The target is a CARD domain-containing protein from Poeciliinae, a group of livebearing fishes, and the sequence may cover just one domain.

Target sequence: MFNKINFQTATDQELVKRVSTENITQLLEALVADSVLNELEKESILEKNPTRANKASDLFNTVIKKGDQACRKTIHHLTSLDSHLCSHLHLRSASSCTEGEFT

Starting binder, a 90-residue minibinder: SMMIRRKIKRLIKLLIKLMGKDDPNAKELKRLLKEGASKSEVIAALERANKTLVKIHAKIQKDKKYKKKVKLIRKSAALSDKIIDLLRAN

This is the structural model for those sequences.
Amino acid sequence: MFNKINFQTATDQELVKRVSTENITQLLEALVADSVLNELEKESILEKNPTRANKASDLFNTVIKKGDQACRKTIHHLTSLDSHLCSHLHLRSASSCTEGEFT
Amino acid sequence: SMMIRRKIKRLIKLLIKLMGKDDPNAKELKRLLKEGASKSEVIAALERANKTLVKIHAKIQKDKKYKKKVKLIRKSAALSDKIIDLLRAN
């Protein structure tokens, strides 16, 4: 039996509402450093979206479209930036963040 | 602290100036300051102001005629979010 990380469910409304301005800025920089985003993508997210919540929404939707590894890197950085927020996400998405069963 | 509360109040007054006296969201924020409204009430009003700023920004962000107004909207949204962050932290 195998479960994949389902970042989409965890990031819908609760994460978008609660991510701070500082966390969004730091997350964008970290994801460019990891080559999950390029500089043009980062600048587009910042320019298109005047509020923190919309920046977060656009960022997370972009990461989801890039696939499971991008989502895992994003969760990793979020955990480092705000462990309390990620504790809430992990509790709500425990089944979606679980790797498959090991034999 | 007393210093953080004074800072937040000054930032809200600055936001009211940036949005303009006649803006309905600015009028609401001014009223809430006068009434000594709760942290949660002020955050809710800032989120409503943000929704308005997002809607206007989406309509005009690519129109060169509105370059100054787009800059003002972005500054207002950034300040609103800074105030929300400060309110949530304190």

The site is the target's N49–P50–T51 loop, its helical flanks (E47, K48, R52, A53, N54) and a nearby stretch from E14 to T21. All structures and binding outcomes here are computed, not measured. Substitutions are always in the binder, and each mutant is built on and compared with the incumbent, the best design so far.

Binder N50, in helix 3, rests against target T51. Should N50→L be considered a predicted downgrade from the starting design?

Result: Yes, a downgrade, with no reliable placement on the target. A polar side chain may suit the threonine's hydroxyl better than leucine does.

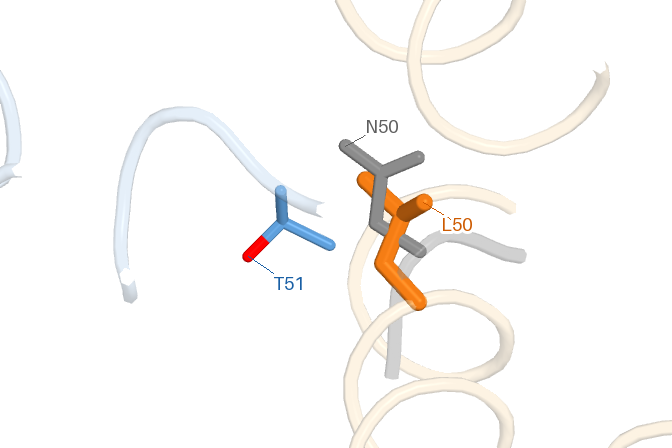
N50→L beside target T51, with the old side chain gray, the new one orange and target residues blue. Dashes in these pictures mark polar contacts in a single prediction; some don't hold up in repeat predictions, and the text doesn't count them.

Binder D81, in helix 4, lies against target R52 and hydrogen-bonds to its backbone. Does D81→L gain or lose predicted affinity?

Result: It loses a great deal, and the pose becomes uncertain. Leucine's side chain cannot hydrogen-bond, which probably removes an anchor.

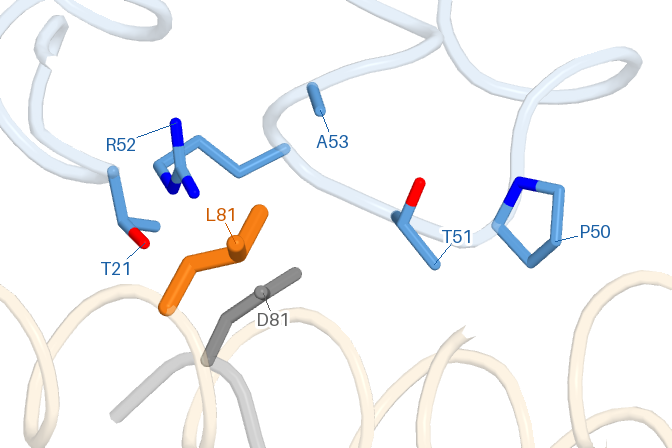
D81→L, overlaid on the earlier pose, near target T21, T51 and R52.

Binder H57 (helix 3) contacts target K48 and P50. In helix 4, A77 contacts target P50 and T51, and A78 grazes P50. Which way does predicted affinity move with H57→E, A77→V and A78→F?

Result: Sharply downward, with no dependable pose. The enlarged alanine positions may crowd the loop, but no single substitution can be blamed.

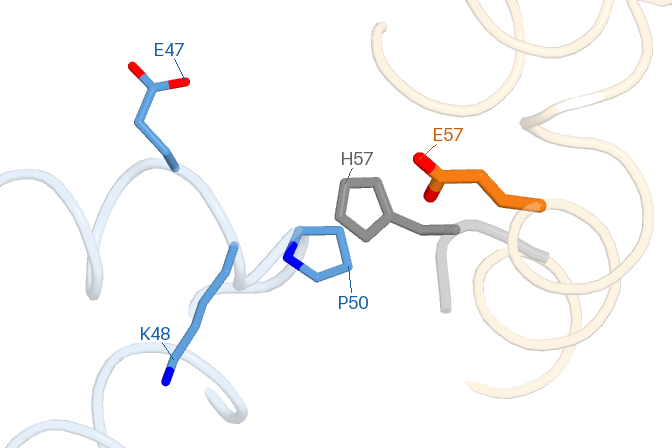
H57→E near target E47, K48 and P50.

Binder A77 meets target P50 and T51 with only a methyl group. Does A77→G alone lose predicted affinity?

Result: Yes, a large amount, and docking is uncertain. Glycine removes that methyl and tends to loosen helices; either could matter.

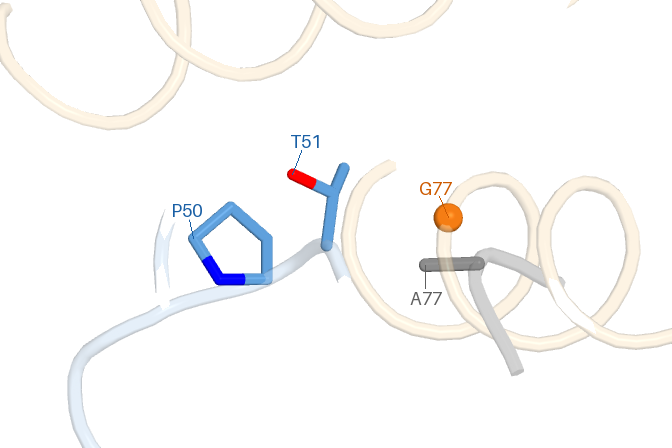
A77→G beside target P50 and T51.

Binder N50 touches target T51, H57 touches target K48 and P50, and R74 (helix 4) hydrogen-bonds to the backbone of target E47. True or false: N50→Y, H57→I and R74→Y together would outperform the incumbent in predicted binding.

Result: False, the mutant falls far short and has no settled pose. Losing polar groups along the loop is a plausible cause, though their effects cannot be separated.

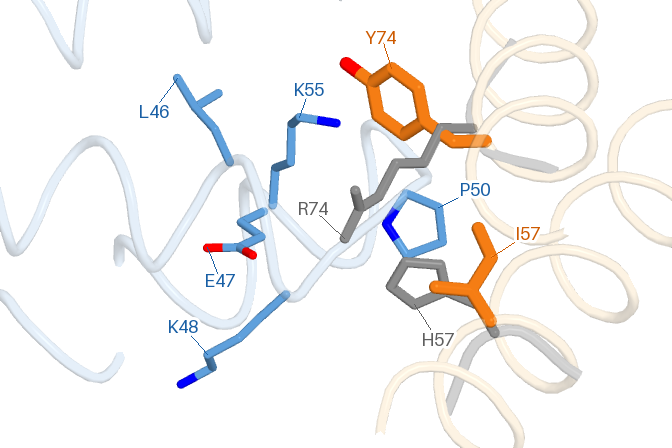
R74→Y and H57→I, overlaid on the earlier pose, near target E47, K48 and P50.

Binder V54 (helix 3) contacts target T51 and N54, A77 sits against the target loop, and D81 bonds to target R52's backbone. Is the mutant with V54→A, A77→L and D81→E a predicted downgrade?

Result: Yes, a severe one that cannot be placed reliably. Leucine may be too bulky at 77, but the other substitutions could contribute.

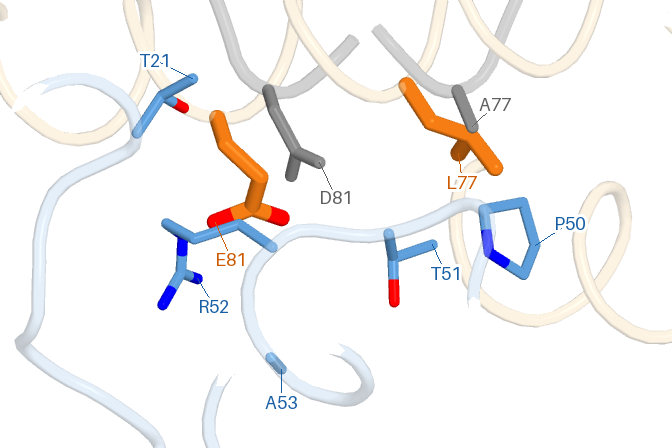
D81→E and A77→L, overlaid on the earlier pose, near target P50, T51 and R52.

Binder V54 offers only hydrocarbon to target T51 and N54, both polar. Does V54→D gain or lose predicted affinity?

Result: It gains, and becomes the incumbent. The aspartate hydrogen-bonds to target T51's backbone and side chain and to target N54, and also touches target P50. Binder H57 adds a hydrogen bond to target K48's backbone. Satisfying these polar groups likely explains the gain.

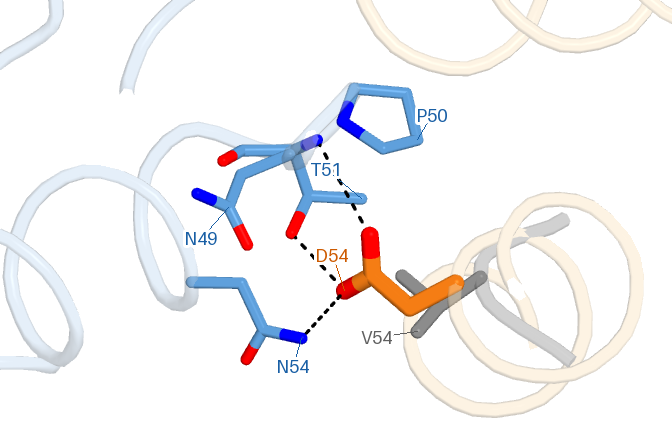
V54→D among target N49, P50, T51 and N54.

In this incumbent, binder D81 forms a salt bridge with target R52 as well as the backbone bond. Which way does predicted affinity move with D81→E?

Result: Steeply downward, leaving the pose in doubt. The charge is unchanged, so the extra length probably fits poorly in this particular arrangement.

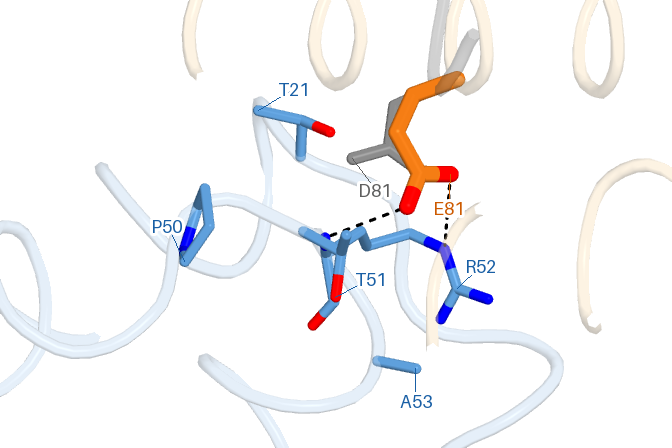
D81→E near target T21, T51 and R52.

Binder A77 still rests on target P50 and T51. Does A77→N lose predicted affinity?

Result: Yes, heavily, with no trustworthy pose. Since glycine also fares badly, the position seems to need alanine's close fit, its preference for helices, or both.

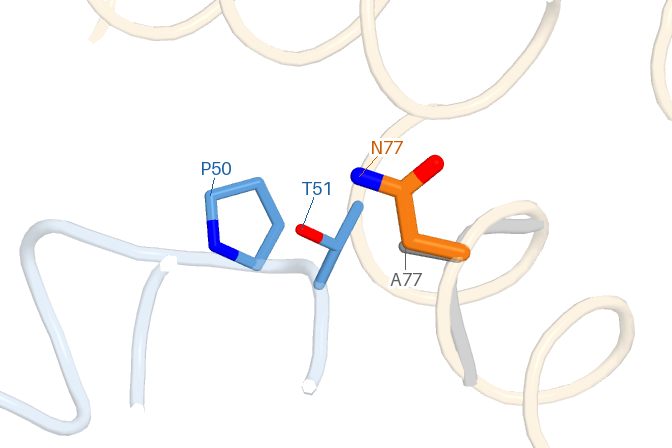
A77→N, overlaid on the earlier pose, beside target P50 and T51.

Binder D85 (helix 4) hydrogen-bonds to target T21 and pairs with target R52, while A77 touches the target loop. True or false: A77→G with D85→F would beat the incumbent in predicted binding.

Result: False, it does far worse and its placement is unresolved. Phenylalanine gives up the salt bridge, but A77→G alone was already damaging in the starting design, so the added cost is unknown.

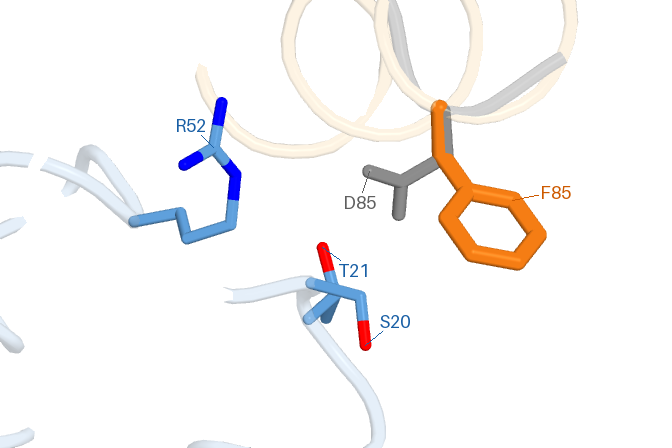
D85→F, overlaid on the earlier pose, near target S20, T21 and R52.

Binder N50 contacts target T51, and Q61, in a binder loop, only brushes target E47 and K48. Should N50→E with Q61→Y count as a predicted downgrade?

Result: No, an upgrade, and both are carried forward. Binder E50 keeps the T51 contact, and Y61 settles against target E47 and K48. A ring covering their long side chains could explain the gain, though neither substitution is tested alone.

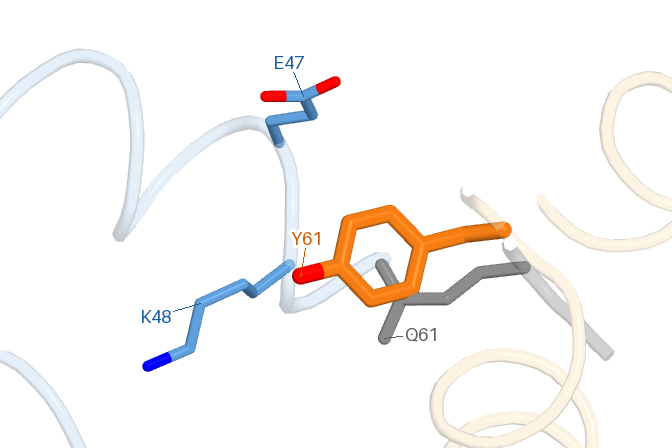
Q61→Y beside target E47 and K48.

Binder K17 (helix 1) has no lasting target contact, and D81 holds target R52's backbone. Binder R88 (helix 4) bonds to target K17's backbone but lies near the like-charged target R52. Does combining K17→E, D81→E and R88→E gain or lose predicted affinity?

Result: It gains, and all three join the incumbent. Binder E88 forms a salt bridge with target R18, E81 keeps the backbone bond and reaches target T51, and E17 stays out of contact. Binder I84 now touches target R18, and binder E47 pairs with it despite approaching the acidic target E14. Binder A77 leaves target T51.

Replacing repulsion with attraction at this basic patch is a likely reason, though the credit cannot be divided. D81→E alone was harmful earlier, so its effect apparently depends on context.

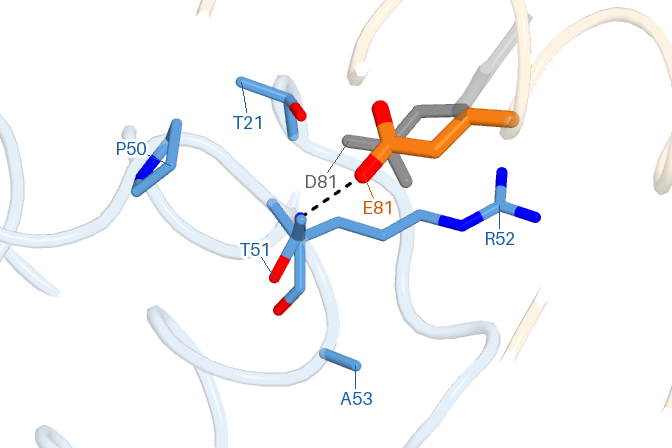
D81→E near target T21, P50, T51 and R52.

Binder E50 touches target T51, L53 (helix 3) skims target P50, and E88 pairs with target R18. Which way does predicted affinity move with E50→G, L53→K and E88→D?

Result: Far downward, with no clear pose. Glycine may weaken the helix, lysine brings positive charge toward a basic site, and aspartate may fall short of R18; any could be responsible.

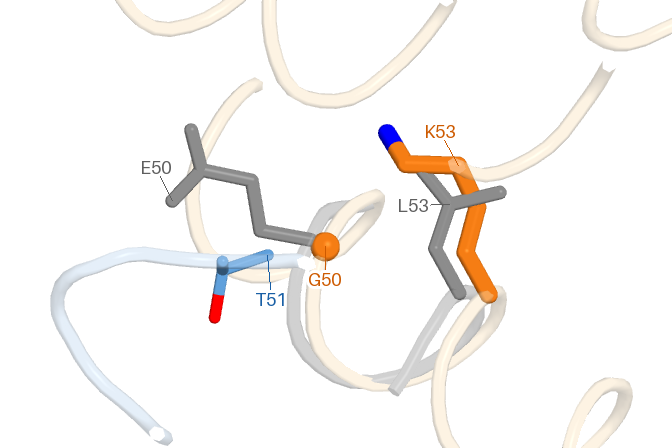
L53→K and E50→G, overlaid on the earlier pose, near target T51.

Binder D85 forms a salt bridge with target R52. Does D85→N lose predicted affinity?

Result: Yes, affinity is lost. The asparagine hydrogen-bonds to R52 instead. Binder E47 loses its pairing with target R18 and moves away from target E14, binder E81 trades target T51 for a hydrogen bond to T21, and binder A77 regains T51. With shape nearly unchanged, the missing charge is the likely cause.

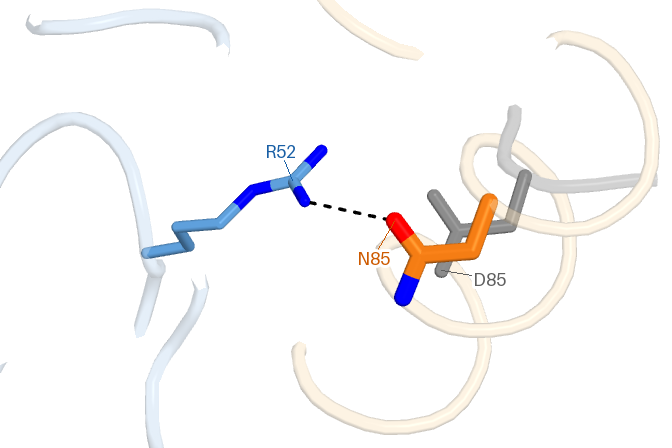
D85→N beside target R52.

Binder D54 touches target P50, T51 and N54 and hydrogen-bonds to T51. True or false: D54→Y would outperform the incumbent in predicted binding.

Result: False, it underperforms badly and docking becomes unreliable. The ring is probably too large, and unable to reproduce aspartate's short-range bonds.

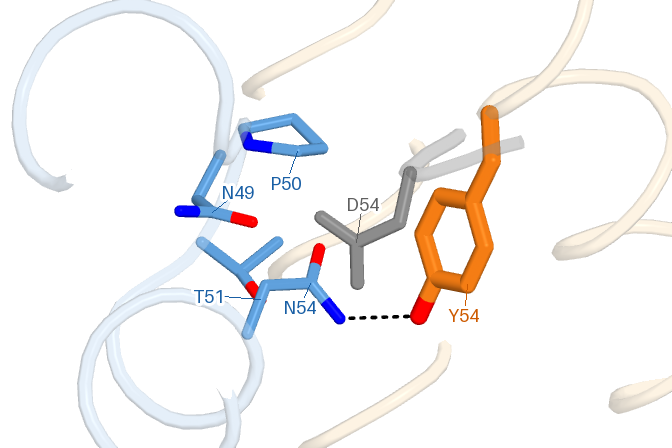
D54→Y among target N49, P50, T51 and N54.

Binder D54, H57 and E81 hydrogen-bond to the backbones of target T51, K48 and R52, respectively. Is the mutant with D54→N, H57→K and E81→I a predicted downgrade?

Result: Yes, a large one, lacking a credible pose. It alters these anchors together and makes the binder more positive, either of which could explain the loss.

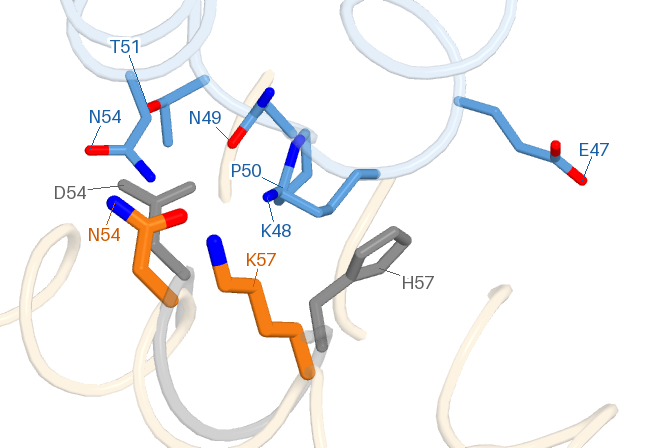
D54→N and H57→K, overlaid on the earlier pose, near target K48, P50, T51 and N54.

Binder E47 (helix 3) forms salt bridges with target K17 and R18 while lying near target E14, and binder Y61 covers target E47 and K48. Does E47→W with Y61→Q gain or lose predicted affinity?

Result: It loses greatly, and the pose is indeterminate. Removing the salt bridges, the tyrosine's packing, or both probably outweighs any relief of repulsion from E14.

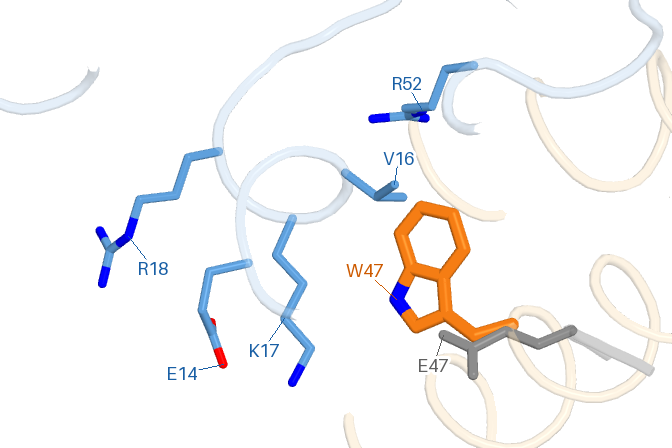
E47→W near target E14, K17 and R18.

The best design overall carries K17→E, N50→E, V54→D, Q61→Y, D81→E and R88→E. It is predicted to bind far better than the start, with a confidently modelled interface.

Final sequence: SMMIRRKIKRLIKLLIELMGKDDPNAKELKRLLKEGASKSEVIAALERAEKTLDKIHAKIYKDKKYKKKVKLIRKSAALSEKIIDLLEAN

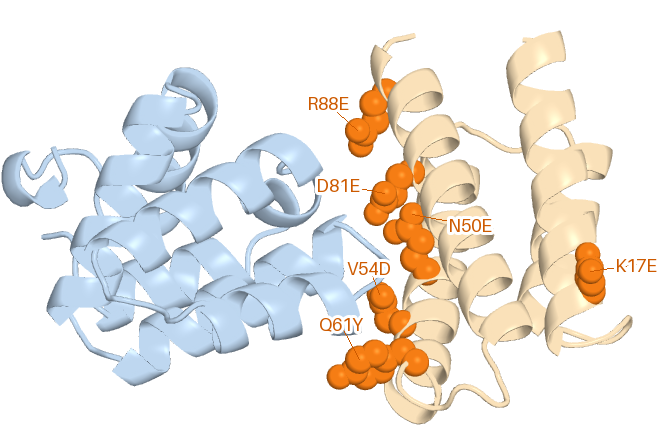
The final complex, with the target pale blue, the binder pale orange and side chains that differ from the start as orange spheres.

At the target's P50–T51 loop, the predictions favor a close, partly polar fit: a short hydrogen-bonding acid at binder 54 and alanine at 77, each supported by single substitutions. Binder H57, R74 and E81 bond to the neighboring target backbone, I73 touches the proline, and a polar residue at 50 and tyrosine at 61 appear suitable, on less direct evidence.

Facing target K17, R18 and R52, the predictions favor acids at binder 47, 81, 85 and 88, with I84 packed against R18. They disfavor resizing A77, placing a bulky ring at 54, putting leucine at 50 or 81, and neutralizing 85. Even exchanging aspartate for glutamate at 81 needs checking in context.